Interviewer: How does a small helical protein grip a site made largely of beta strands and loops, rich in threonine and other polar residues, with few large hydrophobic groups? That is the problem on this LppA-like lipoprotein from Humibacillus xanthopallidus.

The target sequence is MTMRRGDGGRSGRGGPRTPVAGPRRRTLVAAAAALALLAGCTGSSGLTSEQARAAYDPVLQDVAKAAAGPLGAKWKDGTGGGTNLTTEGCRWFTKTMTAELDPTQTPDWDAVIADTKAALAAHGFPPAQQSQLTGGFTGIEAHDDKGARVTIQSKGTTNIRVSVPVNGPC

The starting minibinder, 81 residues long, is DEALEILKILKKHVDEIMELVLKAKANGPFGKELKEAAKSGDPELFISIIAKFFIKQGITAEQVKKMKPEEIVAELKKAMQ

A model of the two together, with the target as the first chain:
């Protein structure tokens, strides 16, 4: 069966012009990332505090472990945690894990981002990005589609914490 | 809404309040929790702890609005020991 004219003739059915931008627009639905950020900004995840603890305590542990090498951090448990009212609604917070680093040195945040990427991805987070911080702090953060936030922040004393919007009460 | 108003006021000055808290002596569990939140650089948790304290003390948003950061920390110091 010779398909020479069949190929050309069937290309002549190209009257249906699929917008070539369609795949690019589907692939470039950056709104998916913006939608995840909007969900975080609205402050509702549908989680109870107990569900948040079960979901996000493992995130704290895995990311802290991954960050320890590039930071040179020996993590220890801090205080805190639980559900708190914030300017953007109720949030549940993990405990803090802390390490004391050299305050005269800025951490290698590019290395921390690289080394935490797999742990974050395993928990549904994109790679971390450097944060815009005040007070002389430097650090990174990542957000998931439930509005959870993983943060590592440093000014010599270096801390990791995870938080997520939750249903009340606060 | 009183707590939310207090939180908004505290957020405007959070960096200065955090610095002053870090300088303060902290011997009790409240002071240790507050200093650890300040050391984490997490302003939302830090101000949440303070707002909860002010509500418990009966301090209104209108009173907090009139306080300078040093005065806010002076109130906290009463409980940080």
């Amino acid at each position: 069966m010779t398909m020479r004219r069949g190929d050309g003739g069937r290309s002549g059915r190209g009257g249906p012009r699929t917008p070539v931008a369609g795949p690019r627009r589907r692939t470039l639905v950056a709104a998916a990332a913006a939608l995840a950020l909007l969900a975080g900004c609205t402050g509702s995840s549908g989680l109870t505090s107990e569900q948040a603890r079960a979901a996000y305590d493992p995130v704290l542990q895995d990311v802290a472990k991954a960050a320890a090498g590039p930071l040179g951090a020996k993590w220890k448990d801090g205080t805190g945690g639980g559900t708190n009212l914030t300017t953007e609604g109720c949030r549940w917070f993990t405990k803090t894990m802390t390490a004391e680093l050299d305050p005269t040195q800025t951490p290698d945040w590019d290395a921390v981002i690289a080394d935490t990427k797999a742990a974050l991805a395993a928990h549904g987070f994109p790679p971390a990005q450097q944060s815009q911080l005040t007070g002389g702090f430097t650090g990174i953060e990542a957000h998931d589609d439930k509005g959870a936030r993983v943060t590592i922040q440093s000014k010599g004393t270096t801390n990791i914490r995870v938080s997520v919007p939750v249903n009340g009460p606060c | 809404d009183e707590a939310l108003e207090i939180l908004k006021i505290l957020k405007k000055h959070v960096d200065e309040i955090m610095e002053l808290v870090l300088k303060a002596k902290a011997n009790g569990p409240f002071g240790k929790e507050l200093k650890e939140a300040a050391k984490s650089g997490d302003p939302e948790l830090f101000i949440s702890i303070i707002a909860k304290f002010f509500i418990k003390q009966g301090i209104t948003a209108e009173q907090v609005k009139k306080m300078k950061p040093e005065e806010i920390v002076a109130e906290l110091k009463k409980a940080m020991q």

Designer: Every structure and outcome here is a computer prediction, with no laboratory measurement behind it. Each round is compared with the baseline, the best design so far.

Interviewer: In the binder's first helix, Lys11 packs against and hydrogen-bonds to the target's Thr87. Would you keep Lys11Ala or drop it?

Designer: Drop it; predicted binding suffers badly, and no reliable pose emerges. Alanine probably lacks both the reach and the donor group to engage that loop.

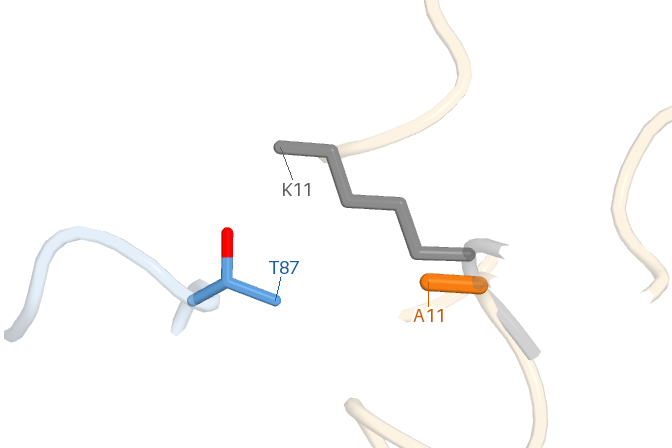
Lys11Ala beside target Thr87, with the old side chain gray, the new one orange and the target blue. These views use one predicted model apiece and draw its polar contacts as dashes; the discussion ignores those that don't recur across predictions.

Interviewer: Binder Ser40 rests on target Asn159, Gly41 grazes Phe137 and Gln153, and Glu44 lies against Thr86 and Thr87, hydrogen-bonding to the latter. Would Ser40Val+Gly41Ala+Glu44Gln strengthen the grip?

Designer: No, the predicted grip weakens. Val40 meets target Gln153, Asn159 and Arg161, Ala41 touches Phe137, and Gln44 keeps the Thr87 hydrogen bonds. Lost charge or a crowded turn could be responsible, but the changes can't be separated.

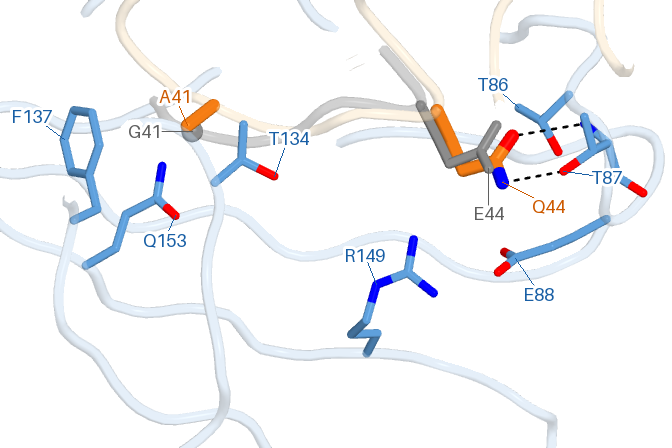
Glu44Gln and Gly41Ala near target Thr86, Thr87, Phe137 and Gln153.

Interviewer: How does Glu44Ala alone compare, removing the third-helix side chain that bonds to target Thr87?

Designer: It is predicted to bind far more weakly, with no dependable placement. That suggests the glutamate helps anchor the binder.

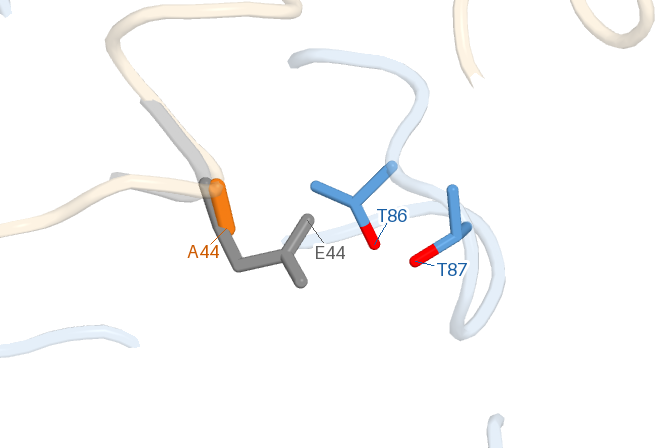
Glu44Ala beside target Thr86 and Thr87.

Interviewer: Glu44Asp offers that same threonine loop a shorter acid. Keep or drop?

Designer: Drop it; computed binding falls sharply, and the pose is again uncertain. Charge alone seems insufficient without glutamate's extra methylene of reach.

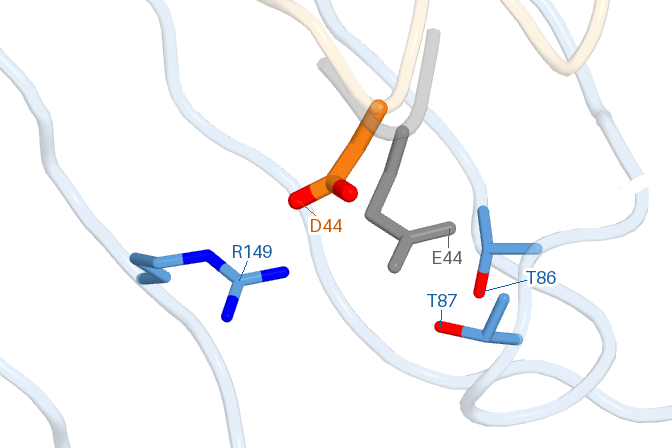
Glu44Asp near target Thr86, Thr87 and Arg149.

Interviewer: Glu36, in the binder's second helix, lies on target Gly78 and Thr79, hydrogen-bonding to the threonine's side chain and backbone. Would Glu36Arg tighten the hold?

Designer: No, the modelled hold is much weaker. Arg36 still bonds to the Thr79 side chain, but the packing and backbone bond go, as does binder Lys52's bond to target Asn84. A bulky donor probably fits poorly where an acceptor sat.

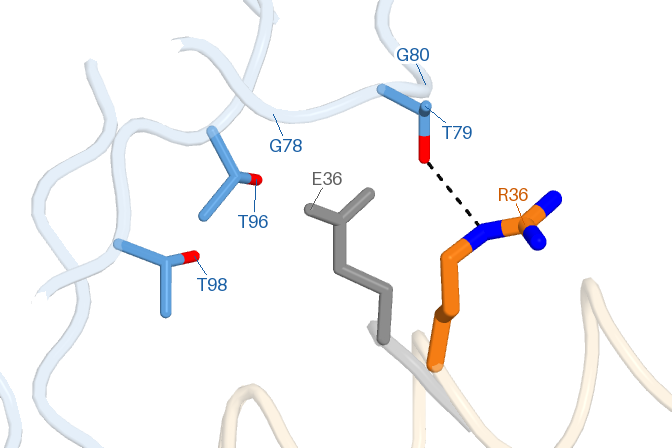
Glu36Arg near target Gly78, Thr79 and Gly80.

Interviewer: What about Asp1Asn+Ser40Glu+Asp42Asn? Binder Asp1 has no stable contact, Ser40 touches target Asn159, and Asp42 brushes Phe93, Arg149, Gln153 and Arg161.

Designer: It is predicted to bind more tightly and becomes the baseline. Glu40 hydrogen-bonds to target Thr79 and Thr96 and lies on Thr98, while its backbone bonds to Gln153, Asn159 and Arg161. Asn42 settles against Arg161, and Asn1 stays free. Elsewhere, binder Gly41 bonds to Arg161, Pro43 meets Thr134, Asp15 switches its bond from Thr134 to Gly135, and Glu36 loses a bond to Thr79. Glu40's span across the strands is a plausible cause, though it isn't isolated.

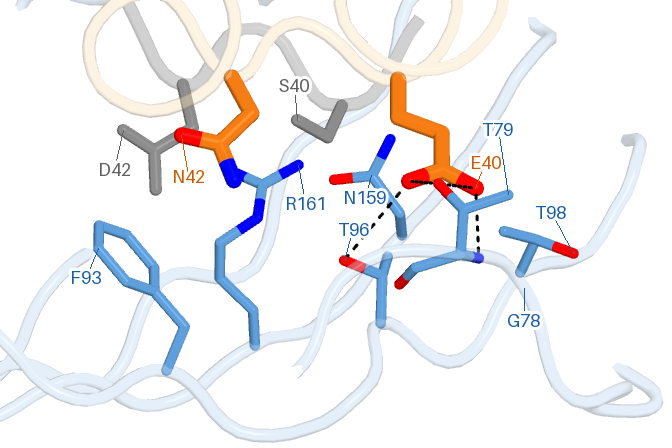
Ser40Glu and Asp42Asn among target Thr79, Thr96, Thr98, Asn159 and Arg161.

Interviewer: Binder Ala3 only skims target Leu85. Would you keep Ala3Gln?

Designer: Yes; predicted binding improves, so it joins the baseline. Gln3 lies against Leu85, its longer side chain probably covering hydrophobic surface that alanine hardly reaches.

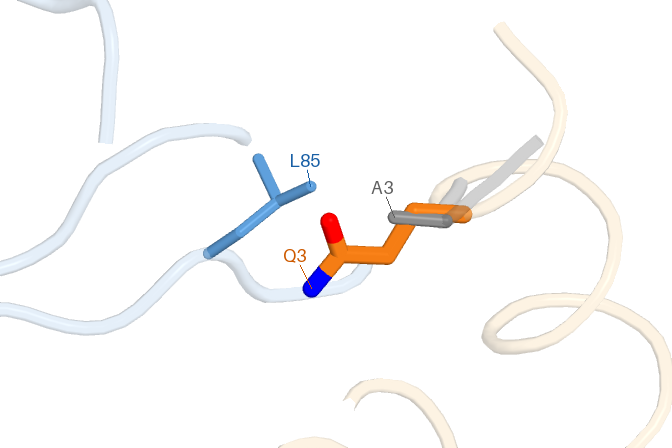
Ala3Gln beside target Leu85.

Interviewer: Binder Ala37 makes no lasting contact, Lys39 now just grazes target Phe137 and Thr157, and Ser48 bonds to Leu85's backbone. Would Ala37Leu+Lys39Arg+Ser48Asn strengthen the grip?

Designer: Yes, in the prediction, and all three carry forward. Leu37 rests on target Thr79, Arg39 forms a salt bridge with Glu100, and Asn48 keeps the Leu85 bond while packing against Asn84. Binder Glu44 trades its Thr87 bonds for Phe93 packing and an Arg149 salt bridge. Lys11 regains its Thr87 bond, and Glu40 loses its bond to Thr96. Charge pairing and fuller packing may both contribute.

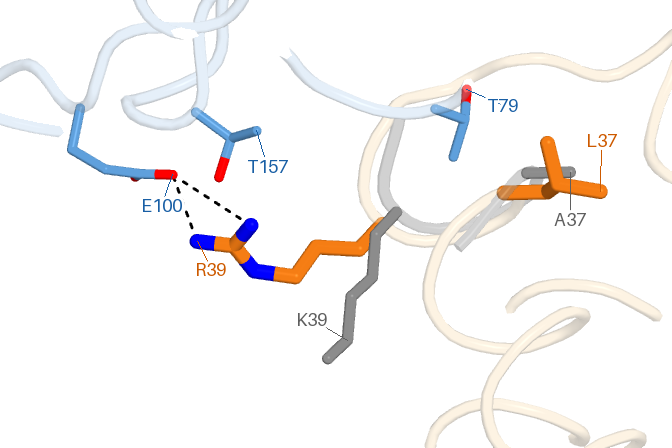
Lys39Arg and Ala37Leu near target Thr79, Glu100 and Thr157.

Interviewer: Binder Glu33, in the second helix, has no persistent partner on the target. How does Glu33Ile compare?

Designer: Predicted binding is about the same, so the baseline stands. Isoleucine finds no partner either.

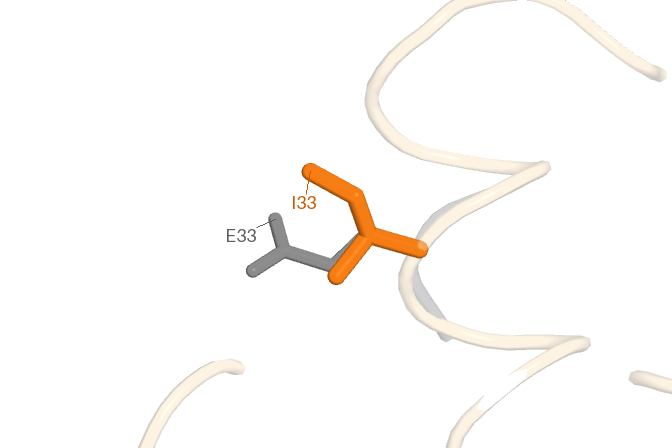
Glu33Ile, with no target residue close enough to draw.

Interviewer: Binder Leu37 sits on target Thr79, Asn42 sits on Arg161, and Lys52 brushes Asn84. Keep or drop Leu37Met+Asn42Val+Lys52Asn?

Designer: Drop it; expected binding suffers greatly. Met37 and Val42 keep those partners, and Asn52 falls out of contact. However, the binder's backbone at 40 and 41 loses its bonds to Arg161, and Pro43 leaves Thr134. Branched valine might distort the turn, though any of the changes could contribute.

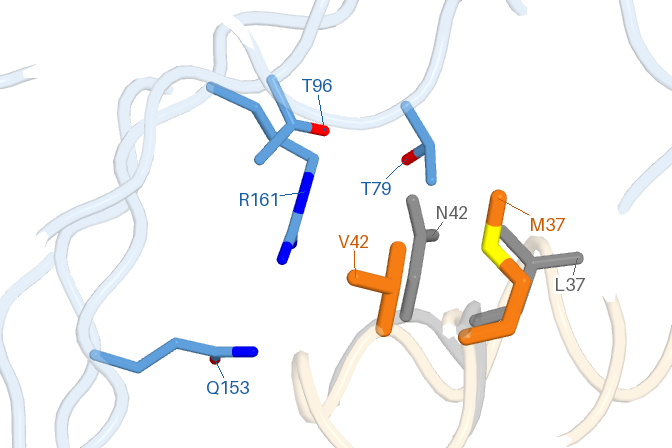
Asn42Val and Leu37Met near target Thr79, Thr96, Gln153 and Arg161.

Interviewer: Binder Gly41's backbone bonds to target Gln153 and Arg161, Glu44 pairs with Arg149, and Asn48 engages Asn84 and Leu85. Would Gly41Asp+Glu44Thr+Asn48Ser grip harder?

Designer: No, the computed grip is weaker. Asp41 touches Phe137 but loses the Arg161 bond, Thr44 keeps its packing without the salt bridge, and Ser48 preserves its contacts. Binder Lys11, Asp15 and Pro43 also shed contacts. I suspect positions 41 and 44, without being able to divide the blame.

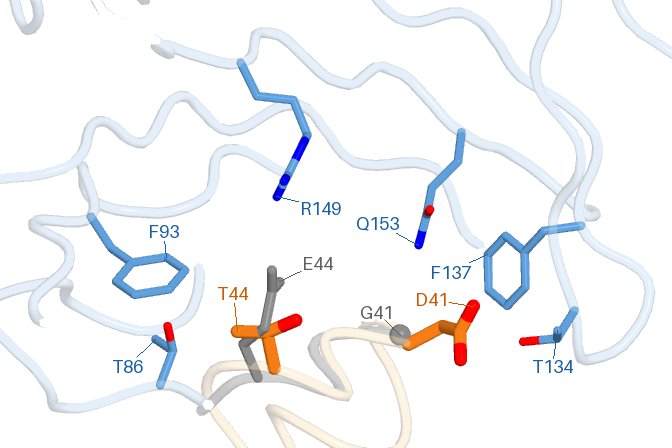
Gly41Asp and Glu44Thr near target Phe93, Phe137, Arg149 and Gln153.

Interviewer: Glu71 sits in the binder's fifth helix, clear of the target. How does Glu71Gln bind?

Designer: Much as the baseline does, by prediction, so it isn't adopted. Glutamine also stays clear.

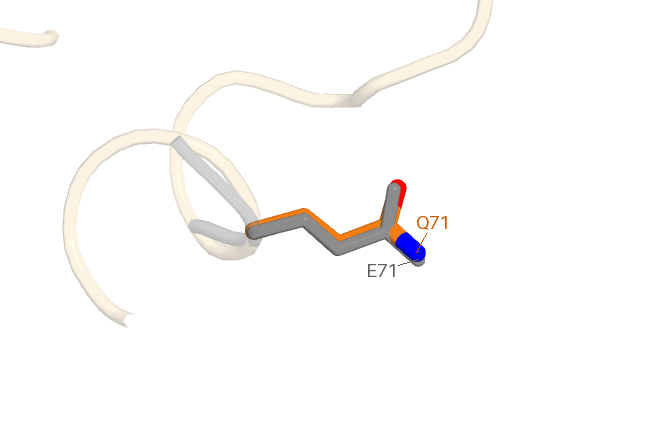
Glu71Gln, with no target residue within drawing range.

Interviewer: Would you keep Glu16Lys+Glu33Ile+Glu71Gln, replacing three binder acids that lack steady target contacts?

Designer: Either way; modelled binding hardly shifts, and the baseline stays. None of the replacements engages the target, so charge at these positions seems to matter little.

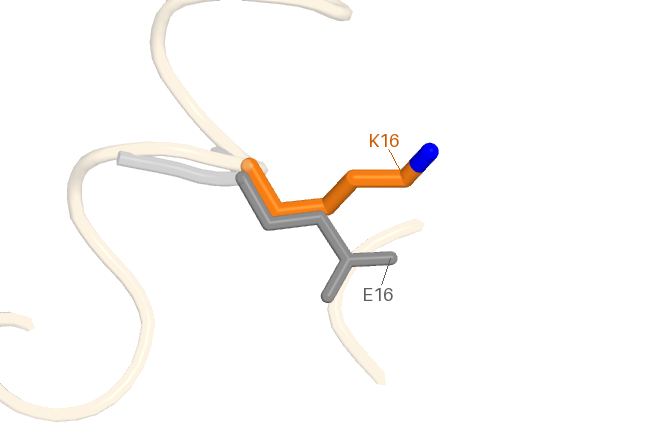
Glu16Lys, with no target residue near enough to show.

Interviewer: Binder Leu4 touches target Thr87, Glu36 touches Thr79, and Glu44 meets Thr86, Phe93 and Arg149. Would Leu4Phe+Glu36Lys+Glu44Lys strengthen binding?

Designer: No, predicted binding is far weaker, with no trustworthy pose. Lys44 would put a positive charge near Arg149, and Lys36 echoes the earlier arginine. Phe4's own effect is unknown.

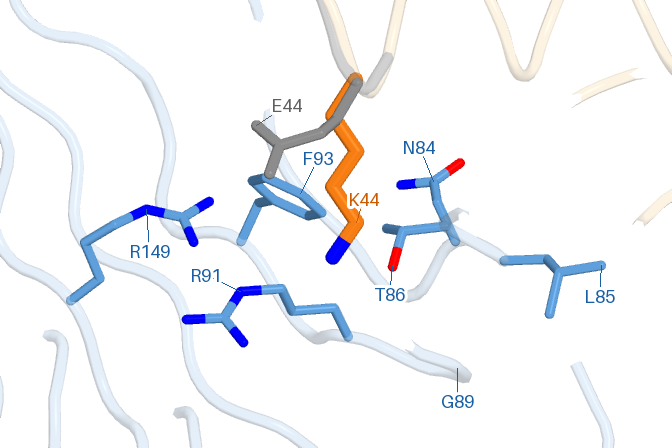
Glu44Lys laid onto the baseline's pose, near target Thr86, Arg91, Phe93 and Arg149.

Interviewer: Binder Leu7 lies on target Leu85 and Thr86, Asp15 meets Thr134 and Gly135, and Glu40 spans the strands from Thr79 to Arg161. How does Leu7Gly+Asp15Val+Glu40Pro compare?

Designer: It is expected to bind much more weakly, and no convincing complex forms. Glycine removes packing, valine has no side-chain acceptor, and proline loses the acid while constraining the backbone. Any of these might be enough.

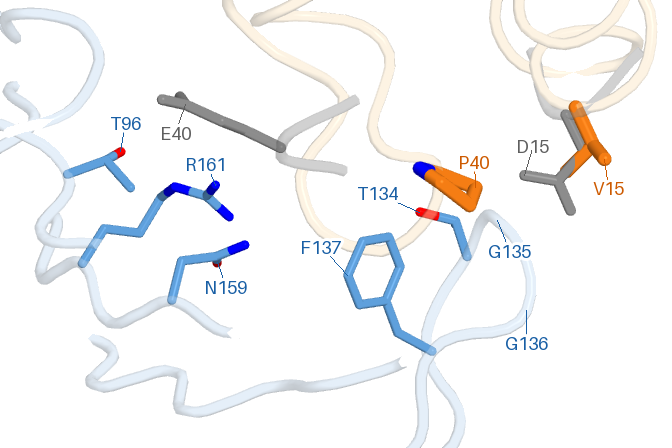
Glu40Pro and Asp15Val laid onto the baseline's pose, near target Thr96, Thr134, Gly135 and Asn159.

Interviewer: Binder Glu40's side chain reaches target Thr79, Thr96 and Thr98. Keep or drop Glu40Asp?

Designer: Drop it; predicted binding suffers. The backbone bonds survive, but the threonine contacts vanish, while binder Leu37 leaves Thr79 and Glu44 leaves Thr86. Aspartate seems too short, which supports a role for Glu40 in the earlier gain.

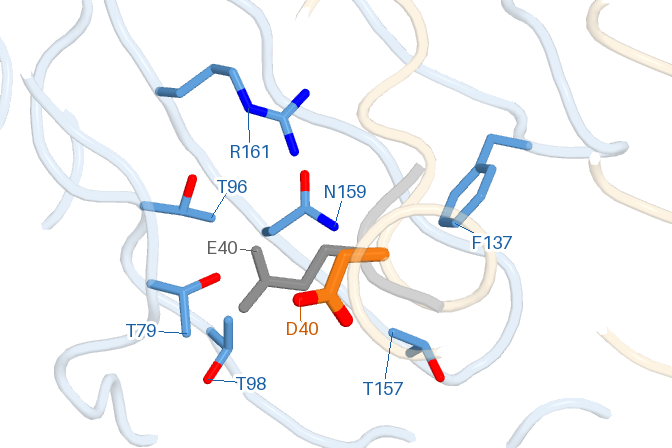
Glu40Asp near target Thr79, Thr96, Thr98, Asn159 and Arg161.

Interviewer: The binder's Ala79, in its fifth helix, has no regular target contact. Would Ala79Gly improve the grip?

Designer: No, computed binding stays roughly level, and the baseline holds. Gly79 also sits apart from the target. Binder Glu44 loses its Thr86 contact, with no evident cost.

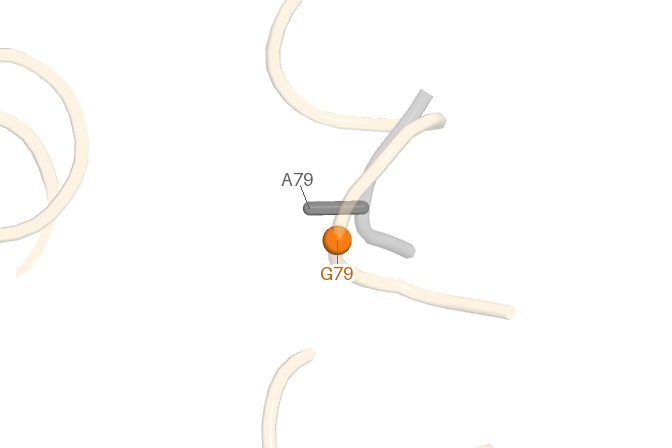
Ala79Gly, with no target residue close enough to draw.

Interviewer: Which design comes out best overall?

Designer: The one carrying Asp1Asn+Ala3Gln+Ala37Leu+Lys39Arg+Ser40Glu+Asp42Asn+Ser48Asn. It is predicted to bind far better than the start, with a confidently modelled interface.

Its sequence is NEQLEILKILKKHVDEIMELVLKAKANGPFGKELKELAREGNPELFINIIAKFFIKQGITAEQVKKMKPEEIVAELKKAMQ

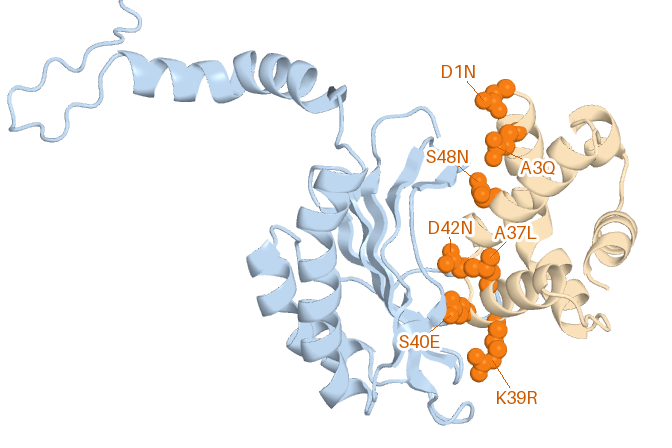
The final complex, with the target pale blue, the binder pale orange and the changed side chains as orange spheres.

Interviewer: So what does this target want from a binder?

Designer: The predictions favor long polar side chains that both pack and bond. Single changes support binder Glu40 reaching target Thr79, Glu44 ending up beside Phe93 and Arg149, Lys11 at Thr87, Gln3 over Leu85, and glutamate over arginine at 36.

With less certainty, since these change only in groups, they favor binder Arg39 opposite target Glu100, leucines at 4, 7 and 37 for packing, Asp15 at Gly135, and a small polar residue at 48 for Leu85's backbone. They also favor a Gly41 and Asn42 turn that lets the binder's backbone bond to Gln153 and Arg161.

They argue against shortening the side chains at 11, 40 or 44, placing positive charge at 36 or 44, and probably crowding that turn. Changes tried away from the interface, at 16, 33, 71 and 79, make little predicted difference.